User: The target is the HicB-like antitoxin of toxin-antitoxin system domain-containing protein from Bacillota.

Target sequence: MKEKILIYPVILTECNDEAGHYYGISSPNIKGMVTDGKTMQEAVLHAENAIATMISDMADYPEVQDPRKWKLGKDDSVMWVTVNMAKCLNQYGKTVRRNISLPEELNNWAKENNINVSQVTTNALREMKEA

Starting minibinder sequence: SLEEILEKYKKKIEELKEKAKGNKFLQKVAEGMIENIDKIEPLREIKDVLERSLEEGLSEKDQEIARKLIEIYKEVVEELEEEERRRRQ

This is the structural model for those sequences.
């Protein structure tokens, strides 16, 4: 798989509910892509993964649109998001569900420490494959 | 057929999107579910957005809408997984 870095324009929407303040991200360029964050930085970080997830199974990645042609609301702004597909597919590529057995103590520890067992397993296997 | 089932869920999501017209972003979330109704991983990403929104303190009305969208997610994923099992037989 070739390493590929893409960049797409998105709409950052400042959301200010009565009780909360956060940022939403969507894009007419990538229909159905939506994510959020408490800060602009967090929203942009989530957007990279969200874009990669949405386009990963497409035969052809969407052509980059000109966001100056989009209709924006008063709380909208345009941002450009760089997507490292190799990194994101490495993290969020197509996965297969598999049952595994773990010692109970390790399973409980991983749960308590918010360890992503799938990610740890993937990293370990990738290191072995590349060794 | 799976297509008829998914169209029924799309209609339910459209109704919820209409009820969310005071929350522009929640409407976009509902649109994202419709666009991705047949794709498990994109739907999971959107469910995560809904769960984060509930933690951030949506209005009582929008909380109810978000919870209903999450329930639709669960039902749709079950239908998609059942269809996948059927194809393997």
């Amino acid at each position: 798989m070739k390493e590929k870095i893409l960049i797409y324009p998105v709409i950052l929407t400042e959301c200010n509910d009565e009780a909360g303040h956060y940022y939403g991200i969507s894009s007419p360029n990538i229909k159905g892509m939506v994510t959020d964050g408490k800060t602009m930085q967090e929203a942009v970080l989530h957007a990279e993964n969200a874009i990669a997830t949405m386009i990963s199974d497409m035969a052809d990645y969407p052509e980059v649109q000109d966001p100056r042609k989009w209709k924006l609301g008063k709380d909208d702004s345009v941002m450009w998001v760089t997507v490292n597909m190799a990194k994101c597919l490495n993290q969020y590529g197509k996965t297969v569900r598999r049952n595994i057995s773990l010692p109970e103590e390790l399973n409980n520890w991983a749960k308590e420490n918010n360890i992503n067992v799938s990610q740890v397993t993937t990293n370990a296997l990738r290191e072995m494959k590349e060794a | 057929s799976l297509e008829e089932i998914l169209e029924k869920y799309k209609k339910k999501i459209e109704e919820l999107k209409e009820k969310a017209k005071g929350n522009k972003f929640l409407q976009k979330v509902a649109e994202g579910m419709i666009e991705n109704i047949d794709k498990i991983e994109p739907l999971r990403e959107i469910k995560d957005v809904l769960e984060r929104s509930l933690e951030e303190g949506l209005s009582e009305k929008d909380q109810e809408i978000a919870r209903k969208l999450i329930e639709i997610y669960k039902e749709v994923v079950e239908e998609l997984e059942e269809e996948e099992r059927r194809r393997r037989q």

All structures and binding effects here are computed, not measured. With the starting binder as the reference, what does E81Q do?

Model: E81Q leaves predicted binding about the same. In the binder's fourth helix, neither glutamate nor glutamine at this position keeps a steady contact with the target, which probably explains why the charge matters little. The reference stays.

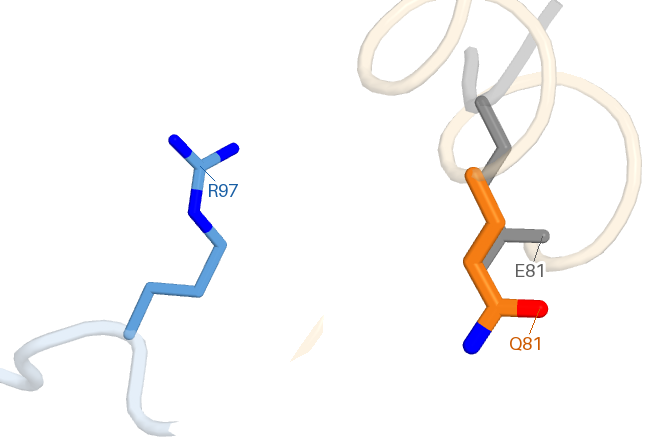
E81Q is shown with target R97, with the old side chain gray, the new one orange and the target blue. Dashes in these pictures mark polar contacts in a single prediction; some don't hold up in repeat predictions, and the text doesn't count them.

User: What about V29M, in the second helix?

Model: V29M gives a much poorer predicted binder. The valine rests against target V34, whereas the methionine design cannot be placed reliably on the target. The likely reason is that this spot has room for only a compact side chain.

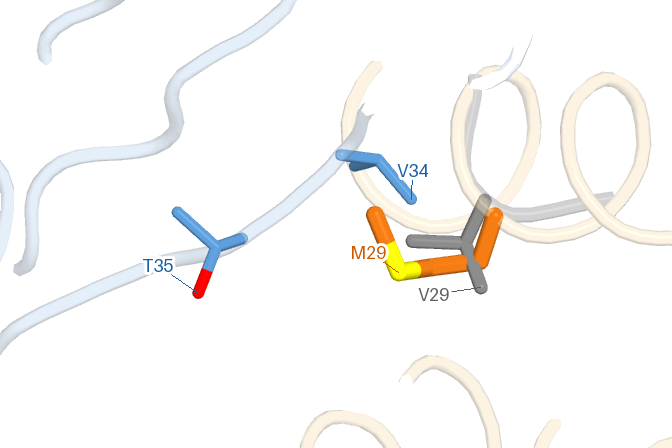
V29M is overlaid on the reference pose beside target V34 and T35.

User: How does N36D fare?

Model: N36D is computed to be strongly unfavorable. N36, in the binder's second helix, only grazes target G32 and M54, yet aspartate leaves the binding mode uncertain. Such light contacts explain little, though replacing a neutral hydrogen-bond donor with a negative charge may be costly here.

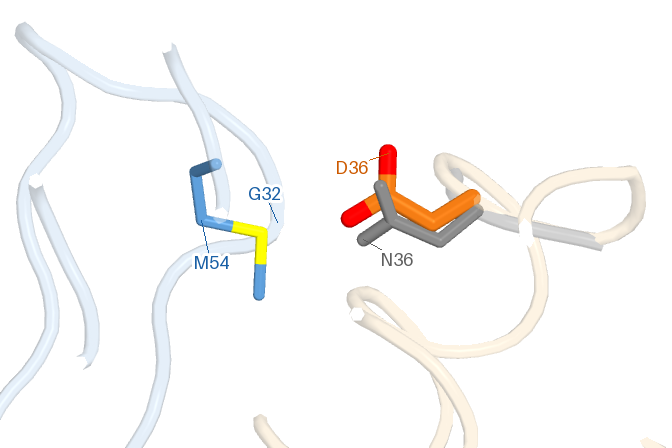
N36D is overlaid on the reference pose beside target G32 and M54.

User: And K24M?

Model: The K24M design is a far poorer predicted binder. The lysine reaches from the second helix to form a salt bridge with target D76. Methionine is long but uncharged, and no dependable arrangement of the complex emerges, possibly because that pairing is gone.

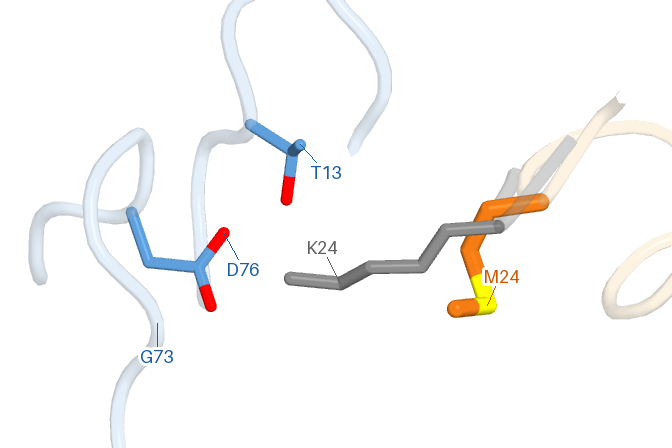
K24M appears with target T13, G73 and D76.

User: What happens with K28R and E35Q together?

Model: The pair is computed to be unfavorable. In the binder's second helix, K28 hydrogen-bonds to target S26, and E35 lies against target K31 and G32. With a bulkier positive group at 28 and no charge at 35, the binder's placement becomes uncertain. Neither mutation can be blamed individually.

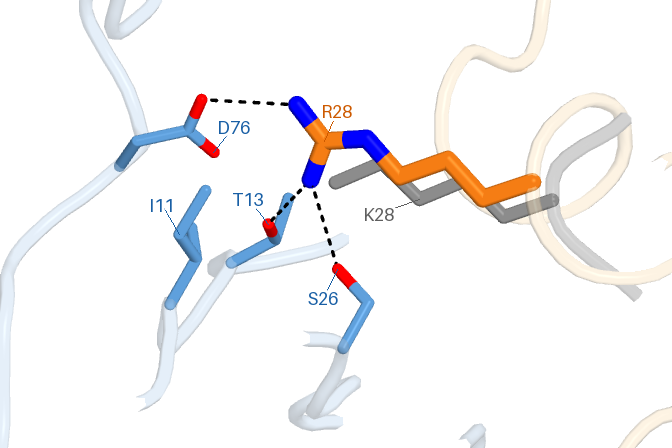
K28R appears with target I11, T13, S26 and D76.

User: What does K24Y do?

Model: K24Y makes a poorer predicted binder than the reference. An aromatic ring cannot reproduce the lysine's salt bridge to target D76, and the complex is again poorly defined. Both replacements at 24 remove the charge, suggesting that it helps in the starting design.

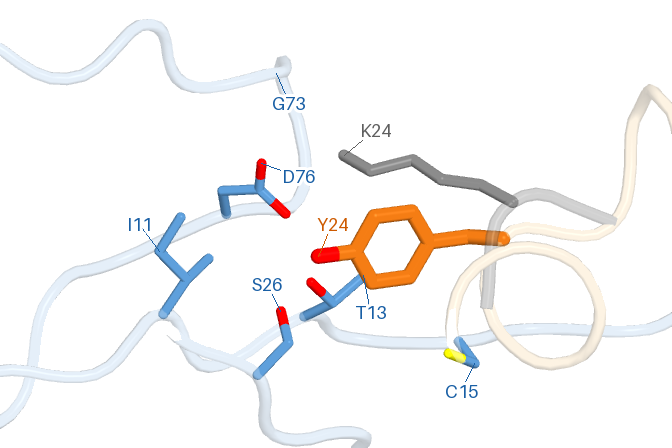
K24Y is overlaid on the reference pose near target T13, C15, S26 and D76.

User: How about E45Q with V49L, in the third helix?

Model: Together they are computed to be unfavorable, so the starting design remains the reference. Binder E45 touches and hydrogen-bonds to target T53, while binder V49 sits against target T35. The mutated binder has no well-defined position on the target. The larger leucine might crowd T35, but its effect cannot be separated from the lost charge at 45.

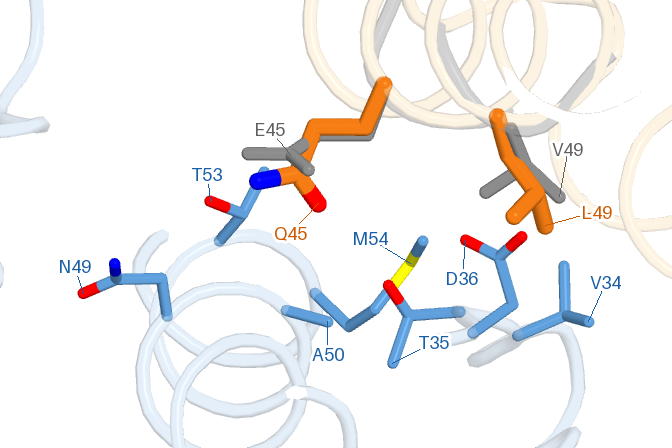
E45Q and V49L are overlaid on the reference pose near target T35, D36, N49 and T53.

User: And E56R?

Model: E56R gives a much better predicted binder and becomes the reference. The glutamate, in the third helix, touches target Y22 and K38 but holds its negative charge close to target D36. Arginine keeps the Y22 contact and forms a salt bridge with D36, so the gain probably comes from turning repulsion into attraction. The bridge between binder K24 and target D76 disappears, so that pairing is evidently not needed in every design.

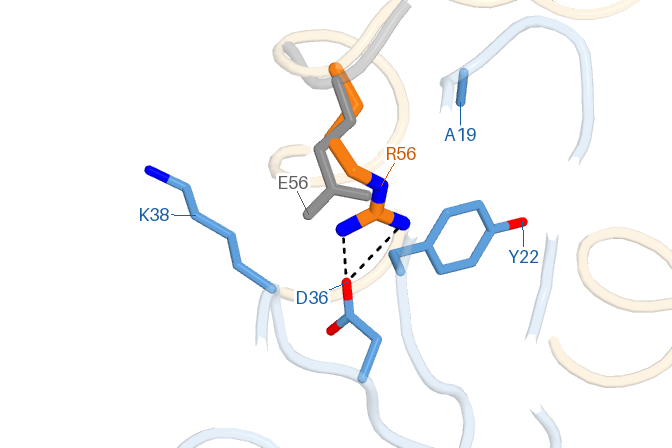
E56R appears with target A19, Y22, D36 and K38.

User: What does F25Y do on that background?

Model: F25Y is computed to be strongly unfavorable. The phenylalanine, in the second helix, nestles against target Y22, G24, V34, T35 and D36. Tyrosine keeps most of that packing and hydrogen-bonds to the backbone of T35 and D36, while binder R52 loses its packing against D36. The new bonds may not repay the cost of fitting a hydroxyl into a snug site.

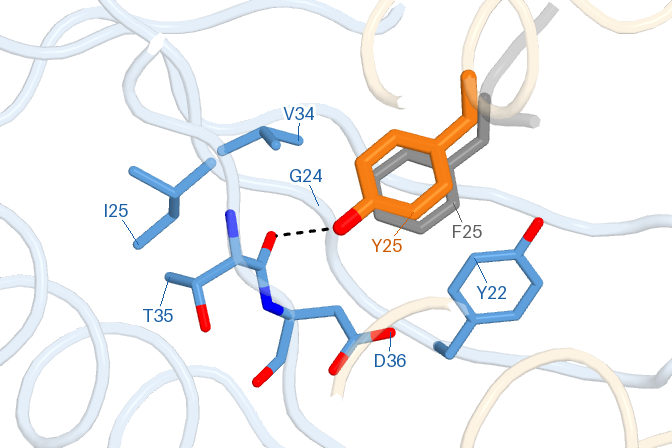
F25Y appears with target Y22, G24, V34, T35 and D36.

User: What about F25W with V49A?

Model: This design is a far poorer predicted binder. Tryptophan retains the phenylalanine's contacts and also reaches target I25, while alanine trades the valine's packing against target T35 for a faint touch on T35 and D36. An oversized ring, a gap at 49, or both could be responsible.

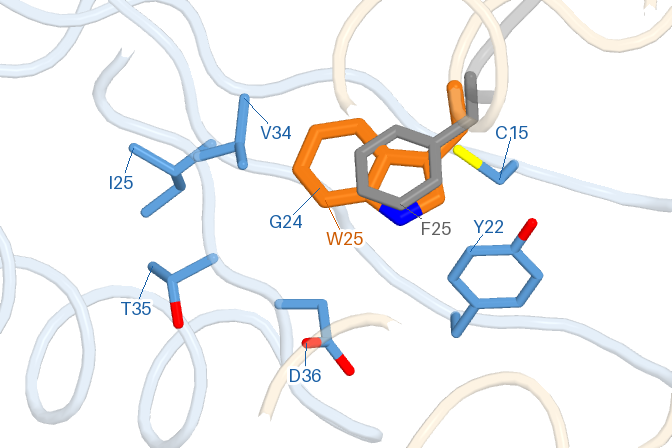
F25W appears with target Y22, G24, I25, V34, T35 and D36.

User: How does E45A fare?

Model: E45A is computed to be roughly neutral and is not carried forward. Alanine gives up the glutamate's hydrogen bond and packing with target T53 and makes no lasting contact of its own. Those interactions therefore seem to contribute little overall.

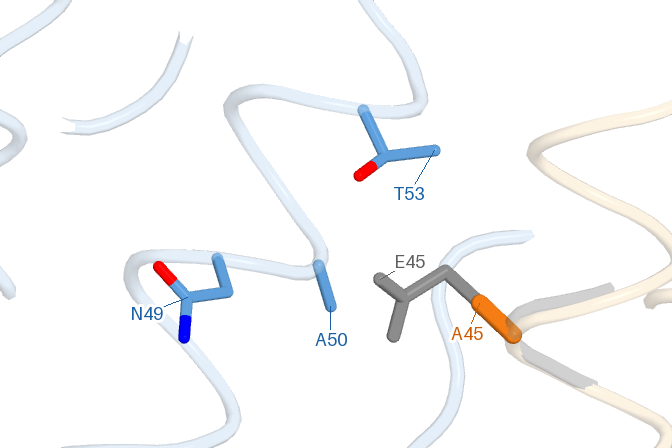
E45A appears with target N49, A50 and T53.

User: And I46F, its neighbor in the third helix?

Model: I46F yields a much poorer predicted binder. Isoleucine touches target V34 and M54, but phenylalanine keeps only M54. Elsewhere, binder K28 gains contact with target V34 and binder K39 pairs with target D57. However, binder E35 loses contact with target G32, and binder N36 loses the hydrogen bond it makes to the G32 backbone in the reference. The ring may be pushing the binder into a less suitable position.

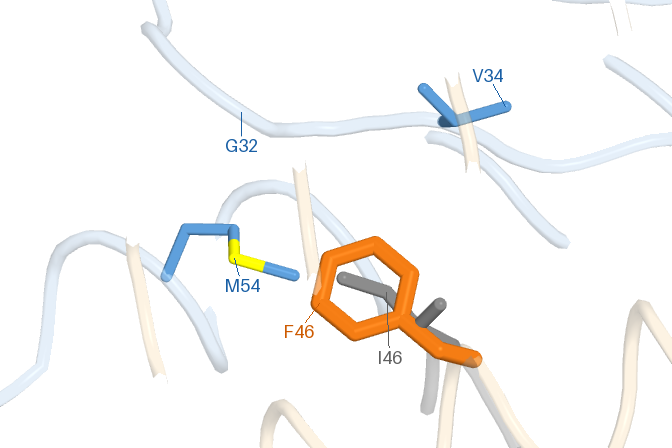
I46F appears with target G32, V34 and M54.

User: What happens with V29Y?

Model: V29Y is computed to be highly unfavorable. Tyrosine still touches target V34, but binder F25 shifts from target Y22 and D36 toward T13 and C15. Binder N36 loses its bond to target G32, although binder K24 regains its bridge to target D76. As with methionine, extra bulk at 29 seems to disturb the surrounding fit.

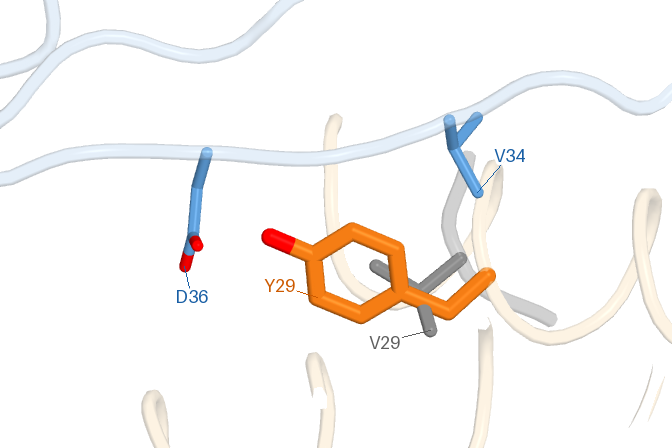
V29Y appears with target V34 and D36.

User: How about E35Y with E45D?

Model: That design is a better predicted binder, and both mutations join E56R in the reference. Binder E35 touches only target G32 in the previous reference, whereas tyrosine spreads across target K31, G32 and M54. The shorter aspartate at 45 preserves the hydrogen bond and packing with target T53. Broader aromatic contact is a plausible source of the gain, but neither mutation is assessed alone.

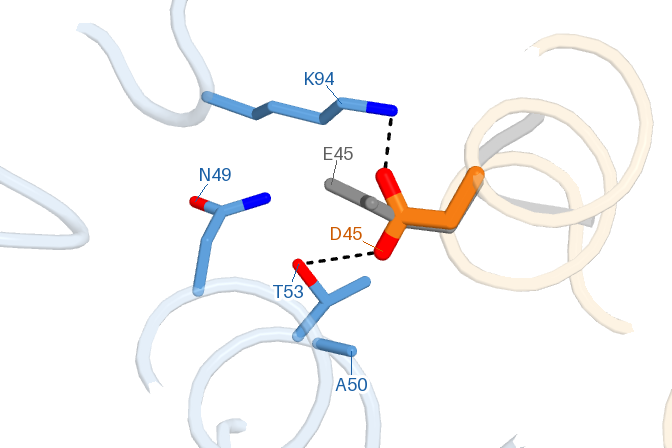
E45D appears with target N49, A50, T53 and K94.

User: What does L58G do?

Model: L58G is computed to be favorable and is added to the reference. In the loop after the third helix, leucine and glycine alike only brush target E18 and A19. Binder F25 picks up contact with target T35, and binder R56 loses contact with target A19. The local contacts do not explain the gain, though glycine's backbone freedom may let the helices settle differently.

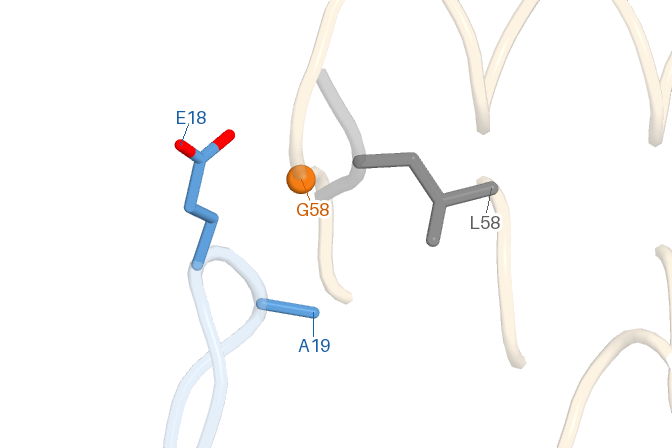
L58G appears with target E18 and A19.

User: And S59T, in the same loop?

Model: S59T makes no appreciable difference to predicted binding, so the reference keeps serine. A backbone hydrogen bond from binder S59 to target E18 gives way to packing between threonine and E18, apparently an even trade.

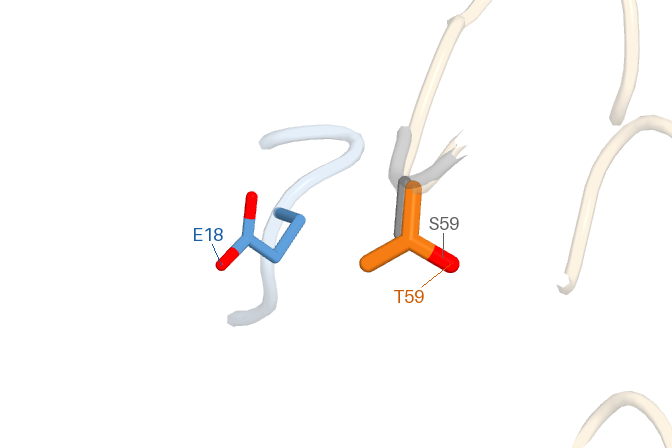
S59T appears with target E18.

User: What about I46Q with R56Y?

Model: The combination is a much poorer predicted binder and is not kept. Glutamine replaces the isoleucine's nonpolar contact with target V34 by a hydrogen bond to its backbone. Tyrosine lies against target A19, Y22 and K38, but offers target D36 a hydrogen bond in place of arginine's salt bridge. Losing hydrophobic packing or charge pairing could each be costly, and this design does not separate them.

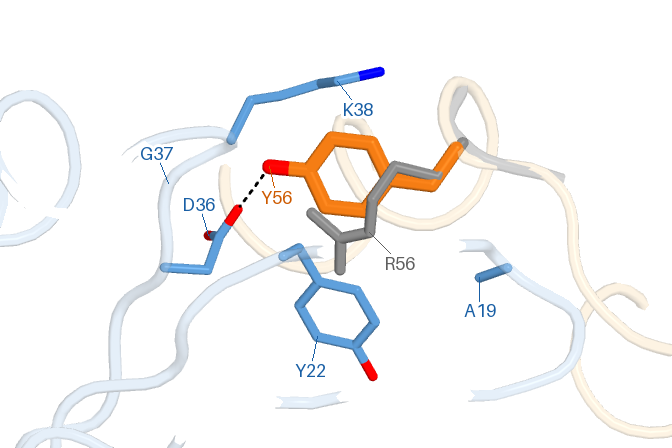
R56Y appears with target A19, Y22, D36 and K38.

User: Which design comes out best overall?

Model: The design carrying E35Y, E45D, E56R and L58G does. It is a far better predicted binder than the start, with a confidently modelled interface.

Its sequence is: SLEEILEKYKKKIEELKEKAKGNKFLQKVAEGMIYNIDKIEPLRDIKDVLERSLERGGSEKDQEIARKLIEIYKEVVEELEEEERRRRQ

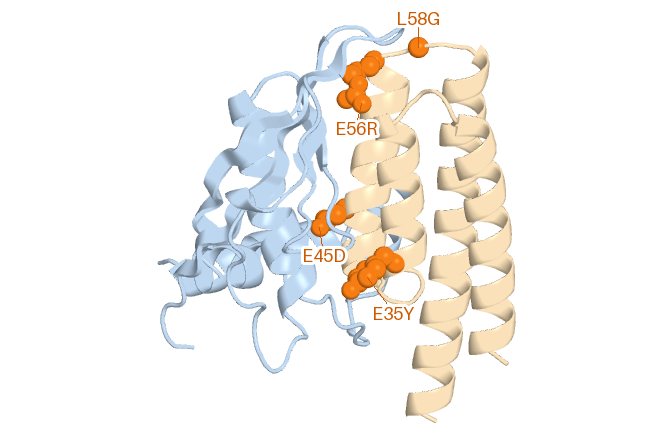
The whole complex shows the target in pale blue and the binder in pale orange, with side chains changed from the start as orange spheres.

User: What does this target want from a binder?

Model: The predictions favor positive charge facing target D36, supplied by binder R52 and R56, next to closely fitted nonpolar side chains. Binder F25 covers the target surface around Y22, G24 and V34 through D36, binder I46 meets target V34, and binder V49 meets target T35. Binder position 29 does best as a compact valine.

Around target G32 and M54, they favor a neutral hydrogen-bond donor, binder N36, and a broad ring, binder Y35, although the ring's benefit is seen only alongside D45. Glycine suits binder loop position 58, while positions 45, 59 and 81 tolerate the single mutations examined.

The predictions argue against negative charge at binder positions 36 and 56, larger side chains at 29 and 46, and a hydroxyl on the ring at 25. Removing the charge at 24 is also unfavorable, at least in the starting design. Added hydrogen bonds or contacts do not appear to compensate for disturbing the close nonpolar fit.